Scientist: The target is a bacterial lactoylglutathione lyase, and the binder is a 69-residue minibinder.

Target sequence: MEVTGLDHINITAPLALLENVRDFYLHVLALRQGPRPSGFRRQGFWLYAGEAPILHLTASETAGSDSPTTGYLDHVALRCRGLPETLRRLAEHCLSHSVEVVPGLGQTQIFLRDPSGLGVELNFVGEFPQAAERSV

Starting design: QYTETYTYKGTIKDAKKGEKFFKKLADNNPDDKQVQKGFKEYKKEWKKAKKASGSPDAPFTFEFTIIRN

The predicted pose of the binder on its target:
Amino acid sequence: MEVTGLDHINITAPLALLENVRDFYLHVLALRQGPRPSGFRRQGFWLYAGEAPILHLTASETAGSDSPTTGYLDHVALRCRGLPETLRRLAEHCLSHSVEVVPGLGQTQIFLRDPSGLGVELNFVGEFPQAAERSV
Amino acid sequence: QYTETYTYKGTIKDAKKGEKFFKKLADNNPDDKQVQKGFKEYKKEWKKAKKASGSPDAPFTFEFTIIRN
Repeated sequence: MEVTGLDHINITAPLALLENVRDFYLHVLALRQGPRPSGFRRQGFWLYAGEAPILHLTASETAGSDSPTTGYLDHVALRCRGLPETLRRLAEHCLSHSVEVVPGLGQTQIFLRDPSGLGVELNFVGEFPQAAERSV
Repeated sequence: QYTETYTYKGTIKDAKKGEKFFKKLADNNPDDKQVQKGFKEYKKEWKKAKKASGSPDAPFTFEFTIIRN
């Protein structure tokens, strides 16, 4: 038996909220909406990073009267490229976020929340805010 | 209204990388008093940490938050 990776995350929410979640991942985080198999009982969307449908969105039958909790699950982390463009997008969309420059880890991390309240971490391995000069 | 928080976590020695980041942020926001204050405080706290520490490998952490309207 071997786990070879994280296949996907699913978010279940009332349709109106779910559409806001979809639009966040499409327009802020630049995921792509793509094919979703037929035969599901509930409405939904599959969002892709490259060829992988890493995020499944499922419409709940409940009109959101009881908001679900994630328990101790605090956030999910996405591997990213394009730190300067990402910072620009977050500002353009007026989104609260935290930027952590962590040289000991060799990365910059951005923390924010999606419209469902799920914590999202963006990891930019080997990317730091642009340096104006070389060390030569 | 929304918030932006900017954090450096590392050593006193490596805080030059944090300074480059905060300087770029300040240069891109010349009329933003919160950003300018944050950069000034970063330099002040880094200088203080260098004077107080016996080692360039000692930890140094700094953050500041700005409020956008």

Where do they meet?

Colleague: The binder's first strand pairs with the target's strand from His97 to Val101, and its first helix lies against target Pro103 and the loop around Pro129. All structures and binding outcomes here are computed predictions, not measurements.

Scientist: True or false: A58D weakens predicted binding.

Colleague: False; predicted binding barely shifts. This binder loop position makes no lasting target contact as alanine or aspartate, so the starting sequence remains the working design.

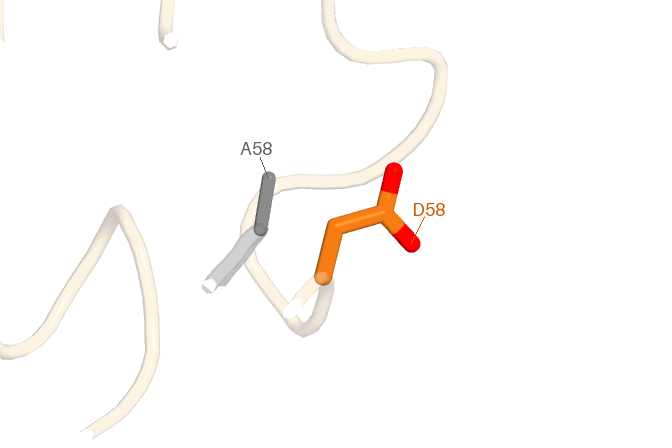
Close-up of A58D, with the old side chain gray and the new one orange; target residues, blue in these views, are too distant to appear. Dashes in these pictures mark polar contacts in a single prediction; the text counts only contacts that most of the models share.

Scientist: Does K24A gain or lose predicted affinity?

Colleague: It gains predicted affinity and becomes the working design. Lys24, on the binder's helix, only grazes target Gln130, whereas alanine nestles against Gln130 and Ala131. A small side chain probably lets that loop lie closer.

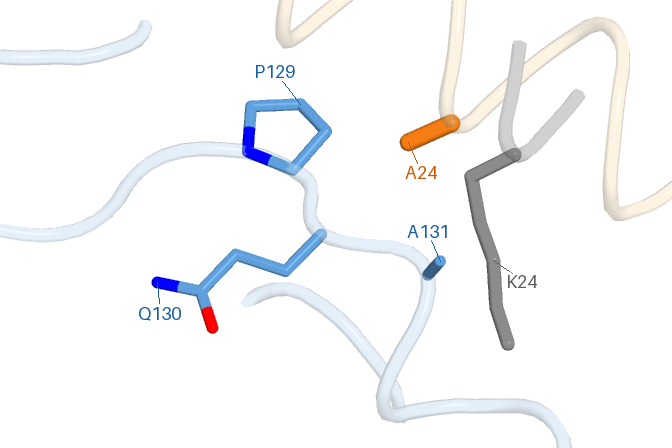
K24A beside target Pro129, Gln130 and Ala131.

Scientist: Should Y2L with Y8A be considered a downgrade?

Colleague: Yes, a large predicted downgrade. On the binder's first strand, Tyr2 covers target Cys94, Leu95 and Ser96, while leucine reaches only Cys94. Tyr8 rests on target Pro103, while alanine just brushes Val101, and binder Thr7 also loses target Glu100. Both rings plausibly supply useful surface, but their contributions cannot be separated.

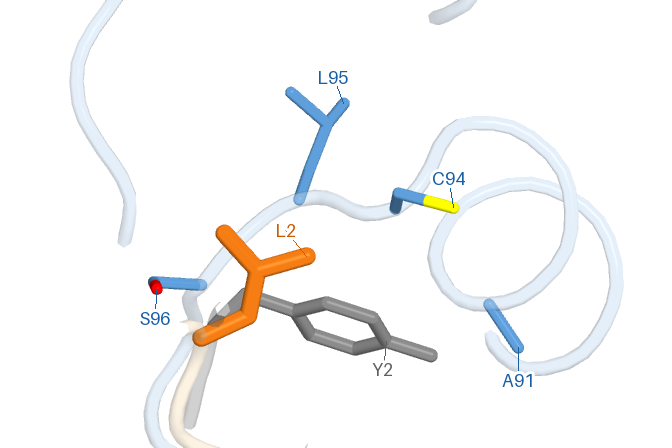
Y2L beside target Cys94, Leu95 and Ser96.

Scientist: Characterise the effect of K9N with D27E.

Colleague: Neutral in the prediction, so neither is kept. Binder strand residue 9 trades its salt bridge with target Glu100 for a hydrogen bond, retaining its backbone bond to Val101, which suggests the charge is dispensable. On the helix, residue 27 merely shifts from skimming target Arg134 to skimming Ala131.

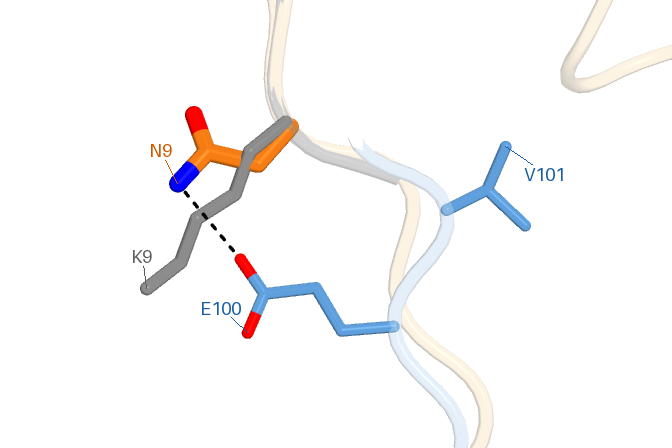
K9N beside target Glu100 and Val101.

Scientist: True or false: E4L with Y6V gives a weaker predicted binder.

Colleague: True, it is predicted to be much weaker. Both sit on the pairing strand. Leucine still meets target His97, as glutamate does, but valine hardly reaches Val99, where Tyr6 rests. Losing the ring or the acid could be responsible.

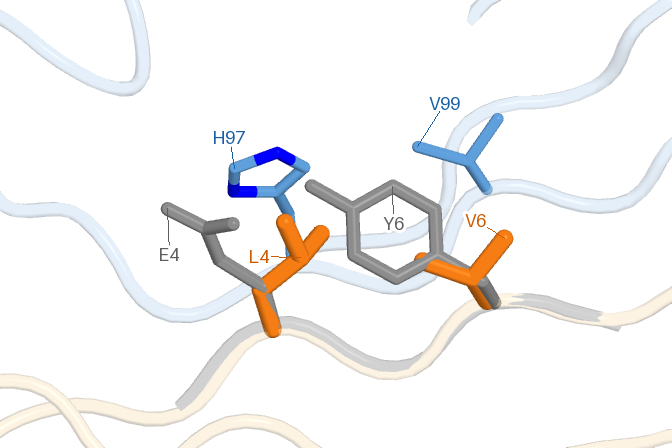
E4L and Y6V beside target His97 and Val99.

Scientist: Tell me whether A15P with F21Y gains or loses affinity.

Colleague: It is predicted to lose heavily, with no reliable placement on the target. In the working design, Ala15 has no regular target contact, while Phe21 lies against target Val99, Val101 and Pro129. Proline may disrupt the binder's helix, and tyrosine brings a hydroxyl to a nonpolar patch.

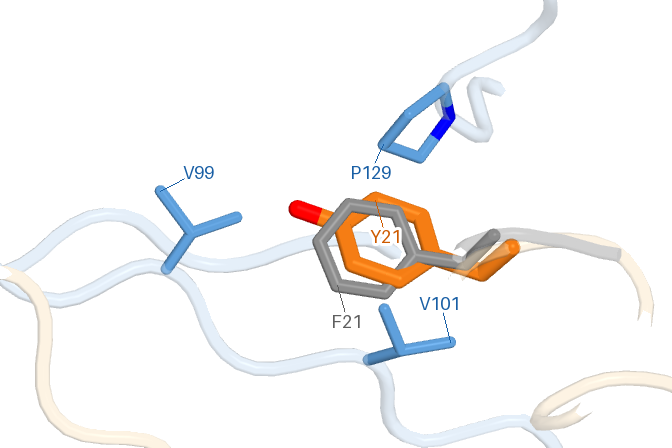
F21Y overlaid on the earlier design's pose, with target Val99, Val101 and Pro129.

Scientist: Is F21L with N28R a step down?

Colleague: No, the prediction is a lateral move, and neither is adopted. On the binder's helix, leucine gives up target Val99 but holds Val101 and Pro129, perhaps enough nonpolar cover here. Arg28, like asparagine, only skirts the target loop around Gln130.

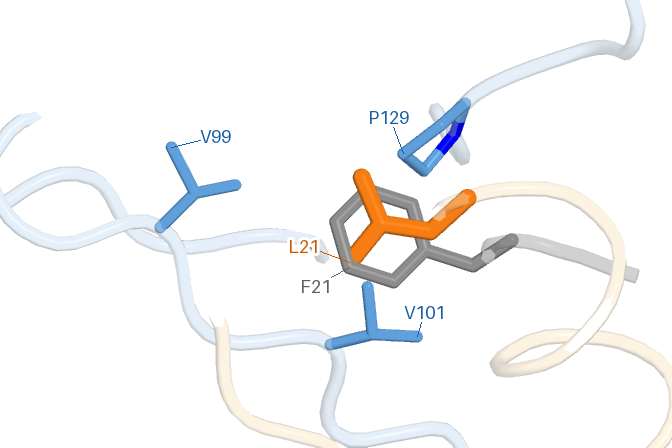
F21L beside target Val99, Val101 and Pro129.

Scientist: How do Y2E and E4K affect binding?

Colleague: Very unfavourably: predicted binding suffers and the model finds no convincing pose. The binder's strand loses the ring that covers target Cys94 to Ser96 and reverses the charge beside His97. Either could unsettle this end of the pairing.

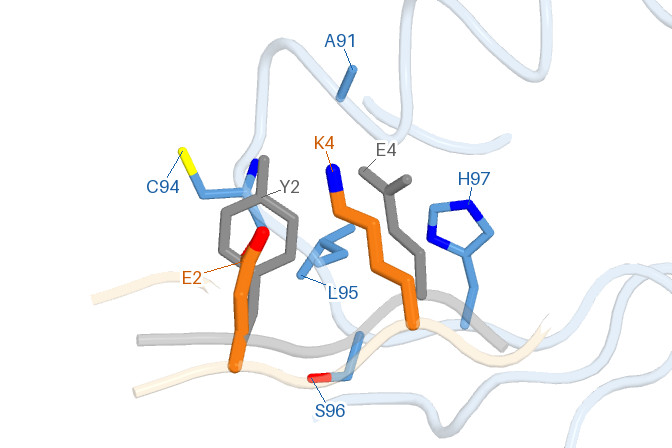
Y2E and E4K overlaid on the earlier design's pose, with target Cys94, Leu95, Ser96 and His97.

Scientist: True or false: A24D with D27E is expected to bind more weakly.

Colleague: True, predicted binding weakens. Aspartate loosens the close fit of binder Ala24 against target Gln130 and Ala131, and residue 27 loses its faint touch on Arg134. Since D27E is tolerated alongside K9N, I suspect the larger, charged residue at 24.

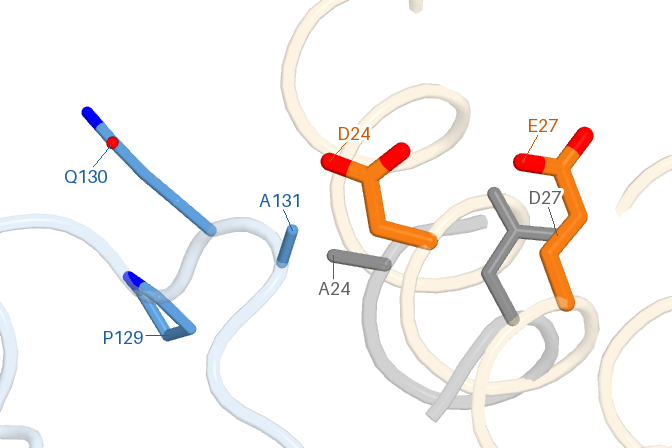
A24D and D27E near target Pro129, Gln130 and Ala131.

Scientist: Does K17T with F21L gain or lose affinity?

Colleague: It loses a great deal in the prediction, and its pose is uncertain. Binder Lys17 normally leans on target Pro103, one helical turn from Phe21. F21L is tolerated alongside N28R, so the cause may be threonine or the shrinking of both neighbours together.

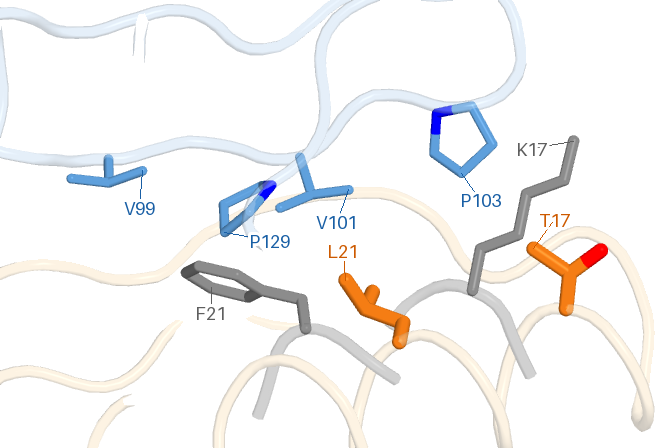
F21L and K17T overlaid on the earlier design's pose, with target Val99, Val101, Pro103 and Pro129.

Scientist: Would Y6F with F21Y count as a downgrade?

Colleague: Yes, a predicted downgrade. Binder Phe6 scarcely meets target Val99, and Tyr21 loses it while retaining Val101 and Pro129. New hydrogen bonds, from binder Glu4 to target His97 and binder Asn28 to the Ala132 backbone, apparently do not compensate. Poorer cover of Val99 is a plausible cause.

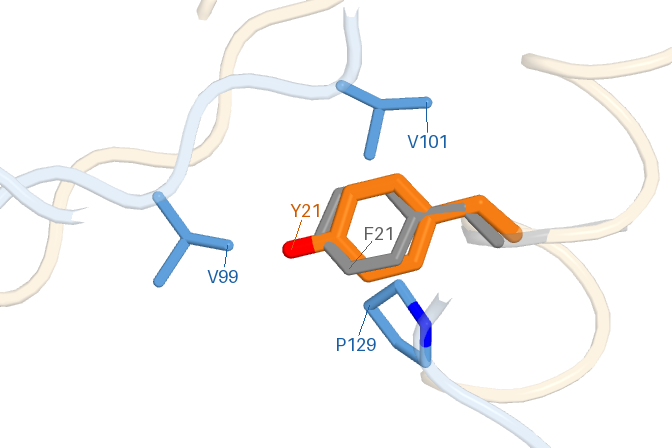
F21Y beside target Val99, Val101 and Pro129.

Scientist: Characterise the effect of N28E.

Colleague: Neutral: predicted binding is essentially unaltered, and asparagine stays. This binder helix residue only brushes target Gln130 and Ala131, so losing that touch with glutamate seems to cost little.

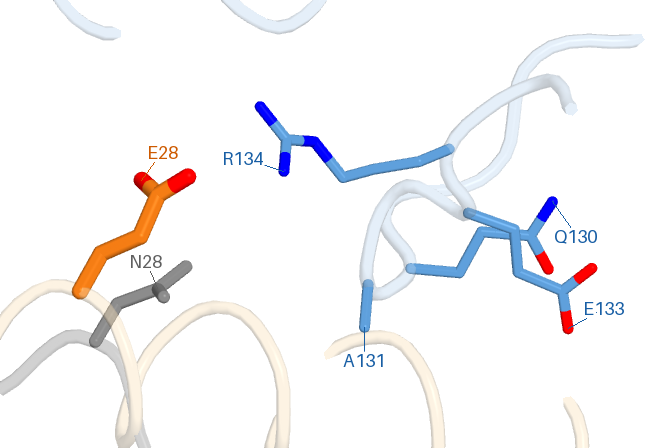
N28E near target Gln130, Ala131, Glu133 and Arg134.

Scientist: True or false: T3I lowers predicted affinity.

Colleague: False; predicted affinity hardly moves, and threonine stays. Either residue bonds to target Ser96 and His97 through the binder strand's backbone, which probably explains why the side chain matters little.

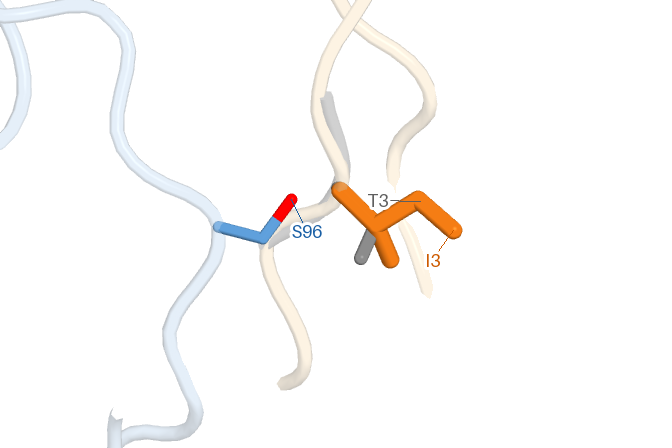
T3I beside target Ser96.

Scientist: Tell me whether Y8L with D14G gains or loses affinity.

Colleague: It loses predicted affinity. Binder Tyr8 on the strand and Asp14 on the helix both touch target Pro103. Leucine meets Val101 instead, and glycine makes only glancing contact, so Pro103 is less well covered. Glycine may also loosen the helix.

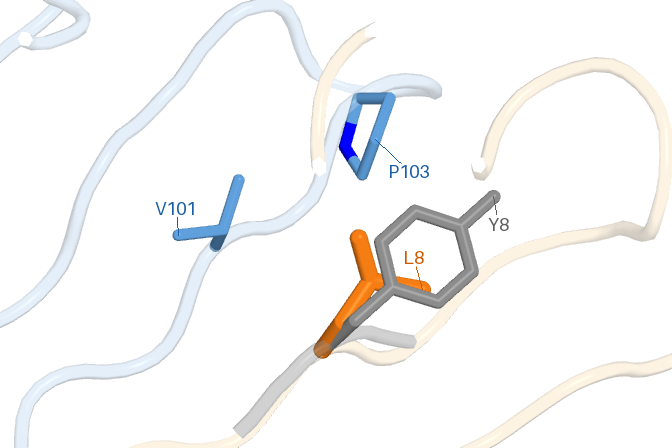
Y8L beside target Val101 and Pro103.

Scientist: Should T7I with K17T be considered a downgrade?

Colleague: No, a predicted upgrade, and both enter the working design. Binder Ile7 preserves the backbone bonds to target Val99 and Val101 and the contact with Glu100. Thr17 adds target Phe128 to Pro103, and binder Asn28 bonds to the Ala132 backbone. Neither mutation earns sole credit, but threonine's trouble alongside F21L now looks dependent on context.

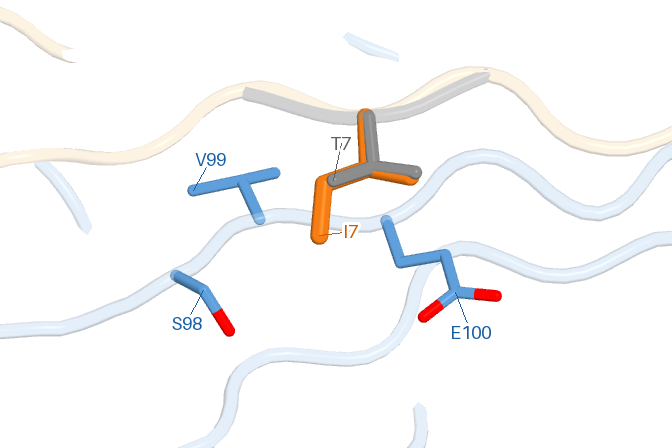
T7I beside target Ser98, Val99 and Glu100.

Scientist: What is the effect of E4N?

Colleague: Strongly unfavourable for predicted binding. On the binder's strand, asparagine still touches target His97 and even adds a hydrogen bond, but the pose shifts. Binder Thr17 loses target Pro103, Ala24 loses Ala131, and Asn28 loses its bond to Ala132. Glutamate's length or charge may help position the whole binder.

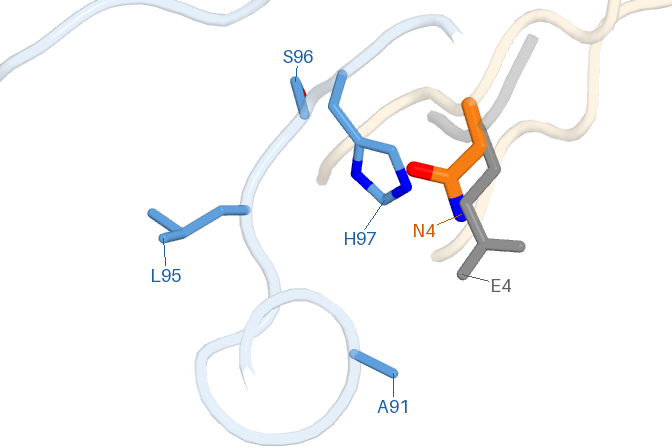
E4N beside target Leu95, Ser96 and His97.

Scientist: True or false: D14S makes a weaker binder in the model.

Colleague: False; predicted binding is about level, and aspartate stays. Serine maintains the binder helix's contact with target Pro103, so the charge seems unnecessary. Binder Asn28 loses its bond to target Ala132 without evident cost.

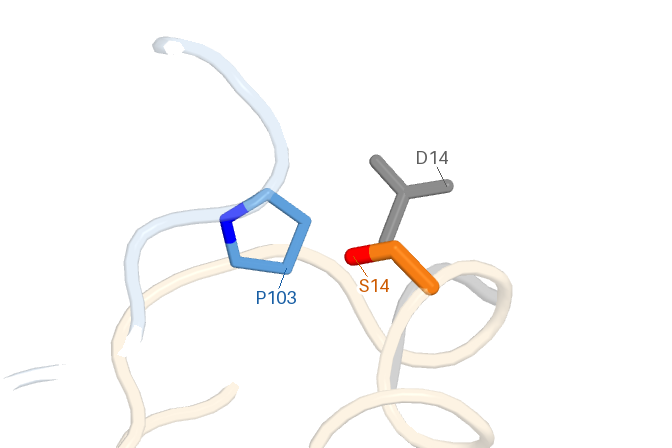
D14S beside target Pro103.

Scientist: Does I7P with A24L gain or lose affinity?

Colleague: It loses predicted affinity sharply, with no trustworthy pose. Proline lacks the amide hydrogen that binder Ile7 offers in pairing with the target's Val99 to Val101 stretch. Leucine may also crowd target Gln130 and Ala131, where alanine fits. Either could suffice.

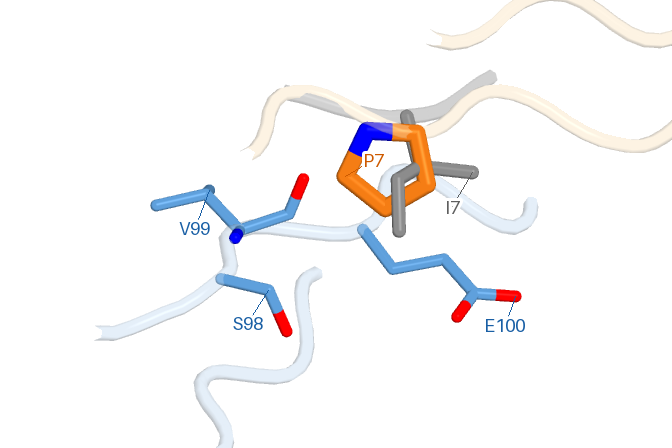
I7P overlaid on the earlier design's pose, with target Ser98, Val99 and Glu100.

Scientist: Is T17I with E63Q a downgrade?

Colleague: No, a predicted upgrade, and both are kept. Binder Ile17 touches target Pro103 and Phe128 as threonine does, but its wholly nonpolar side chain may suit those rings better. Residue 63, on the binder's second strand, has no lasting target contact either way, though an indirect contribution remains possible.

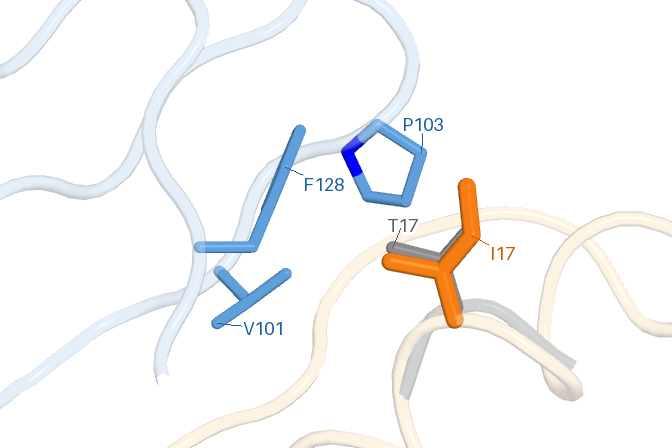
T17I beside target Val101, Pro103 and Phe128.

Scientist: Which design comes out best overall?

Colleague: That one, carrying T7I, K17I, K24A and E63Q relative to the start. It is predicted to bind far better, with a confidently modelled interface.

Final design: QYTETYIYKGTIKDAKIGEKFFKALADNNPDDKQVQKGFKEYKKEWKKAKKASGSPDAPFTFQFTIIRN

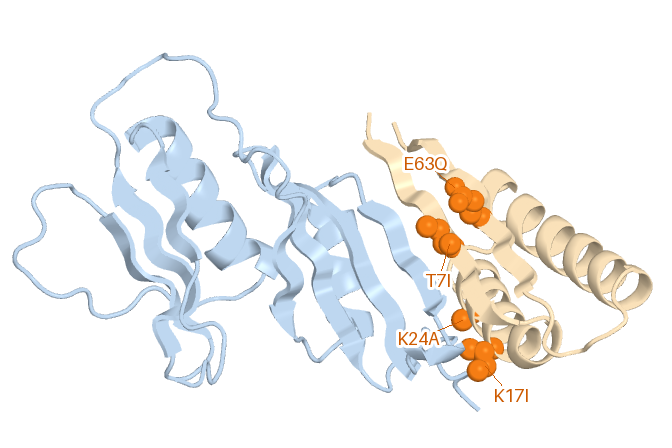
The final complex, with the target pale blue, the binder pale orange and side chains that differ from the start as orange spheres.

Scientist: So what does this target want from a binder?

Colleague: The predictions favour a strand whose backbone at positions 3, 5, 7 and 9 pairs with target His97 to Val101. Along it, they favour tyrosines at 2, 6 and 8, covering the target's Cys94 loop, Val99 and Pro103, and glutamate at 4 beside His97. On the binder's helix, they favour isoleucine at 17 against target Pro103 and Phe128, phenylalanine at 21 over the valines and Pro129, and a small alanine at 24. Binder positions 3, 9, 14 and 28 tolerate some change.

They disfavour asparagine at 4 and, judging from paired mutations, shrinking the tyrosines, adding bulk or charge at 24, and placing proline in the strand or helix. An extra hydrogen bond does not appear to make up for a poorer overall fit.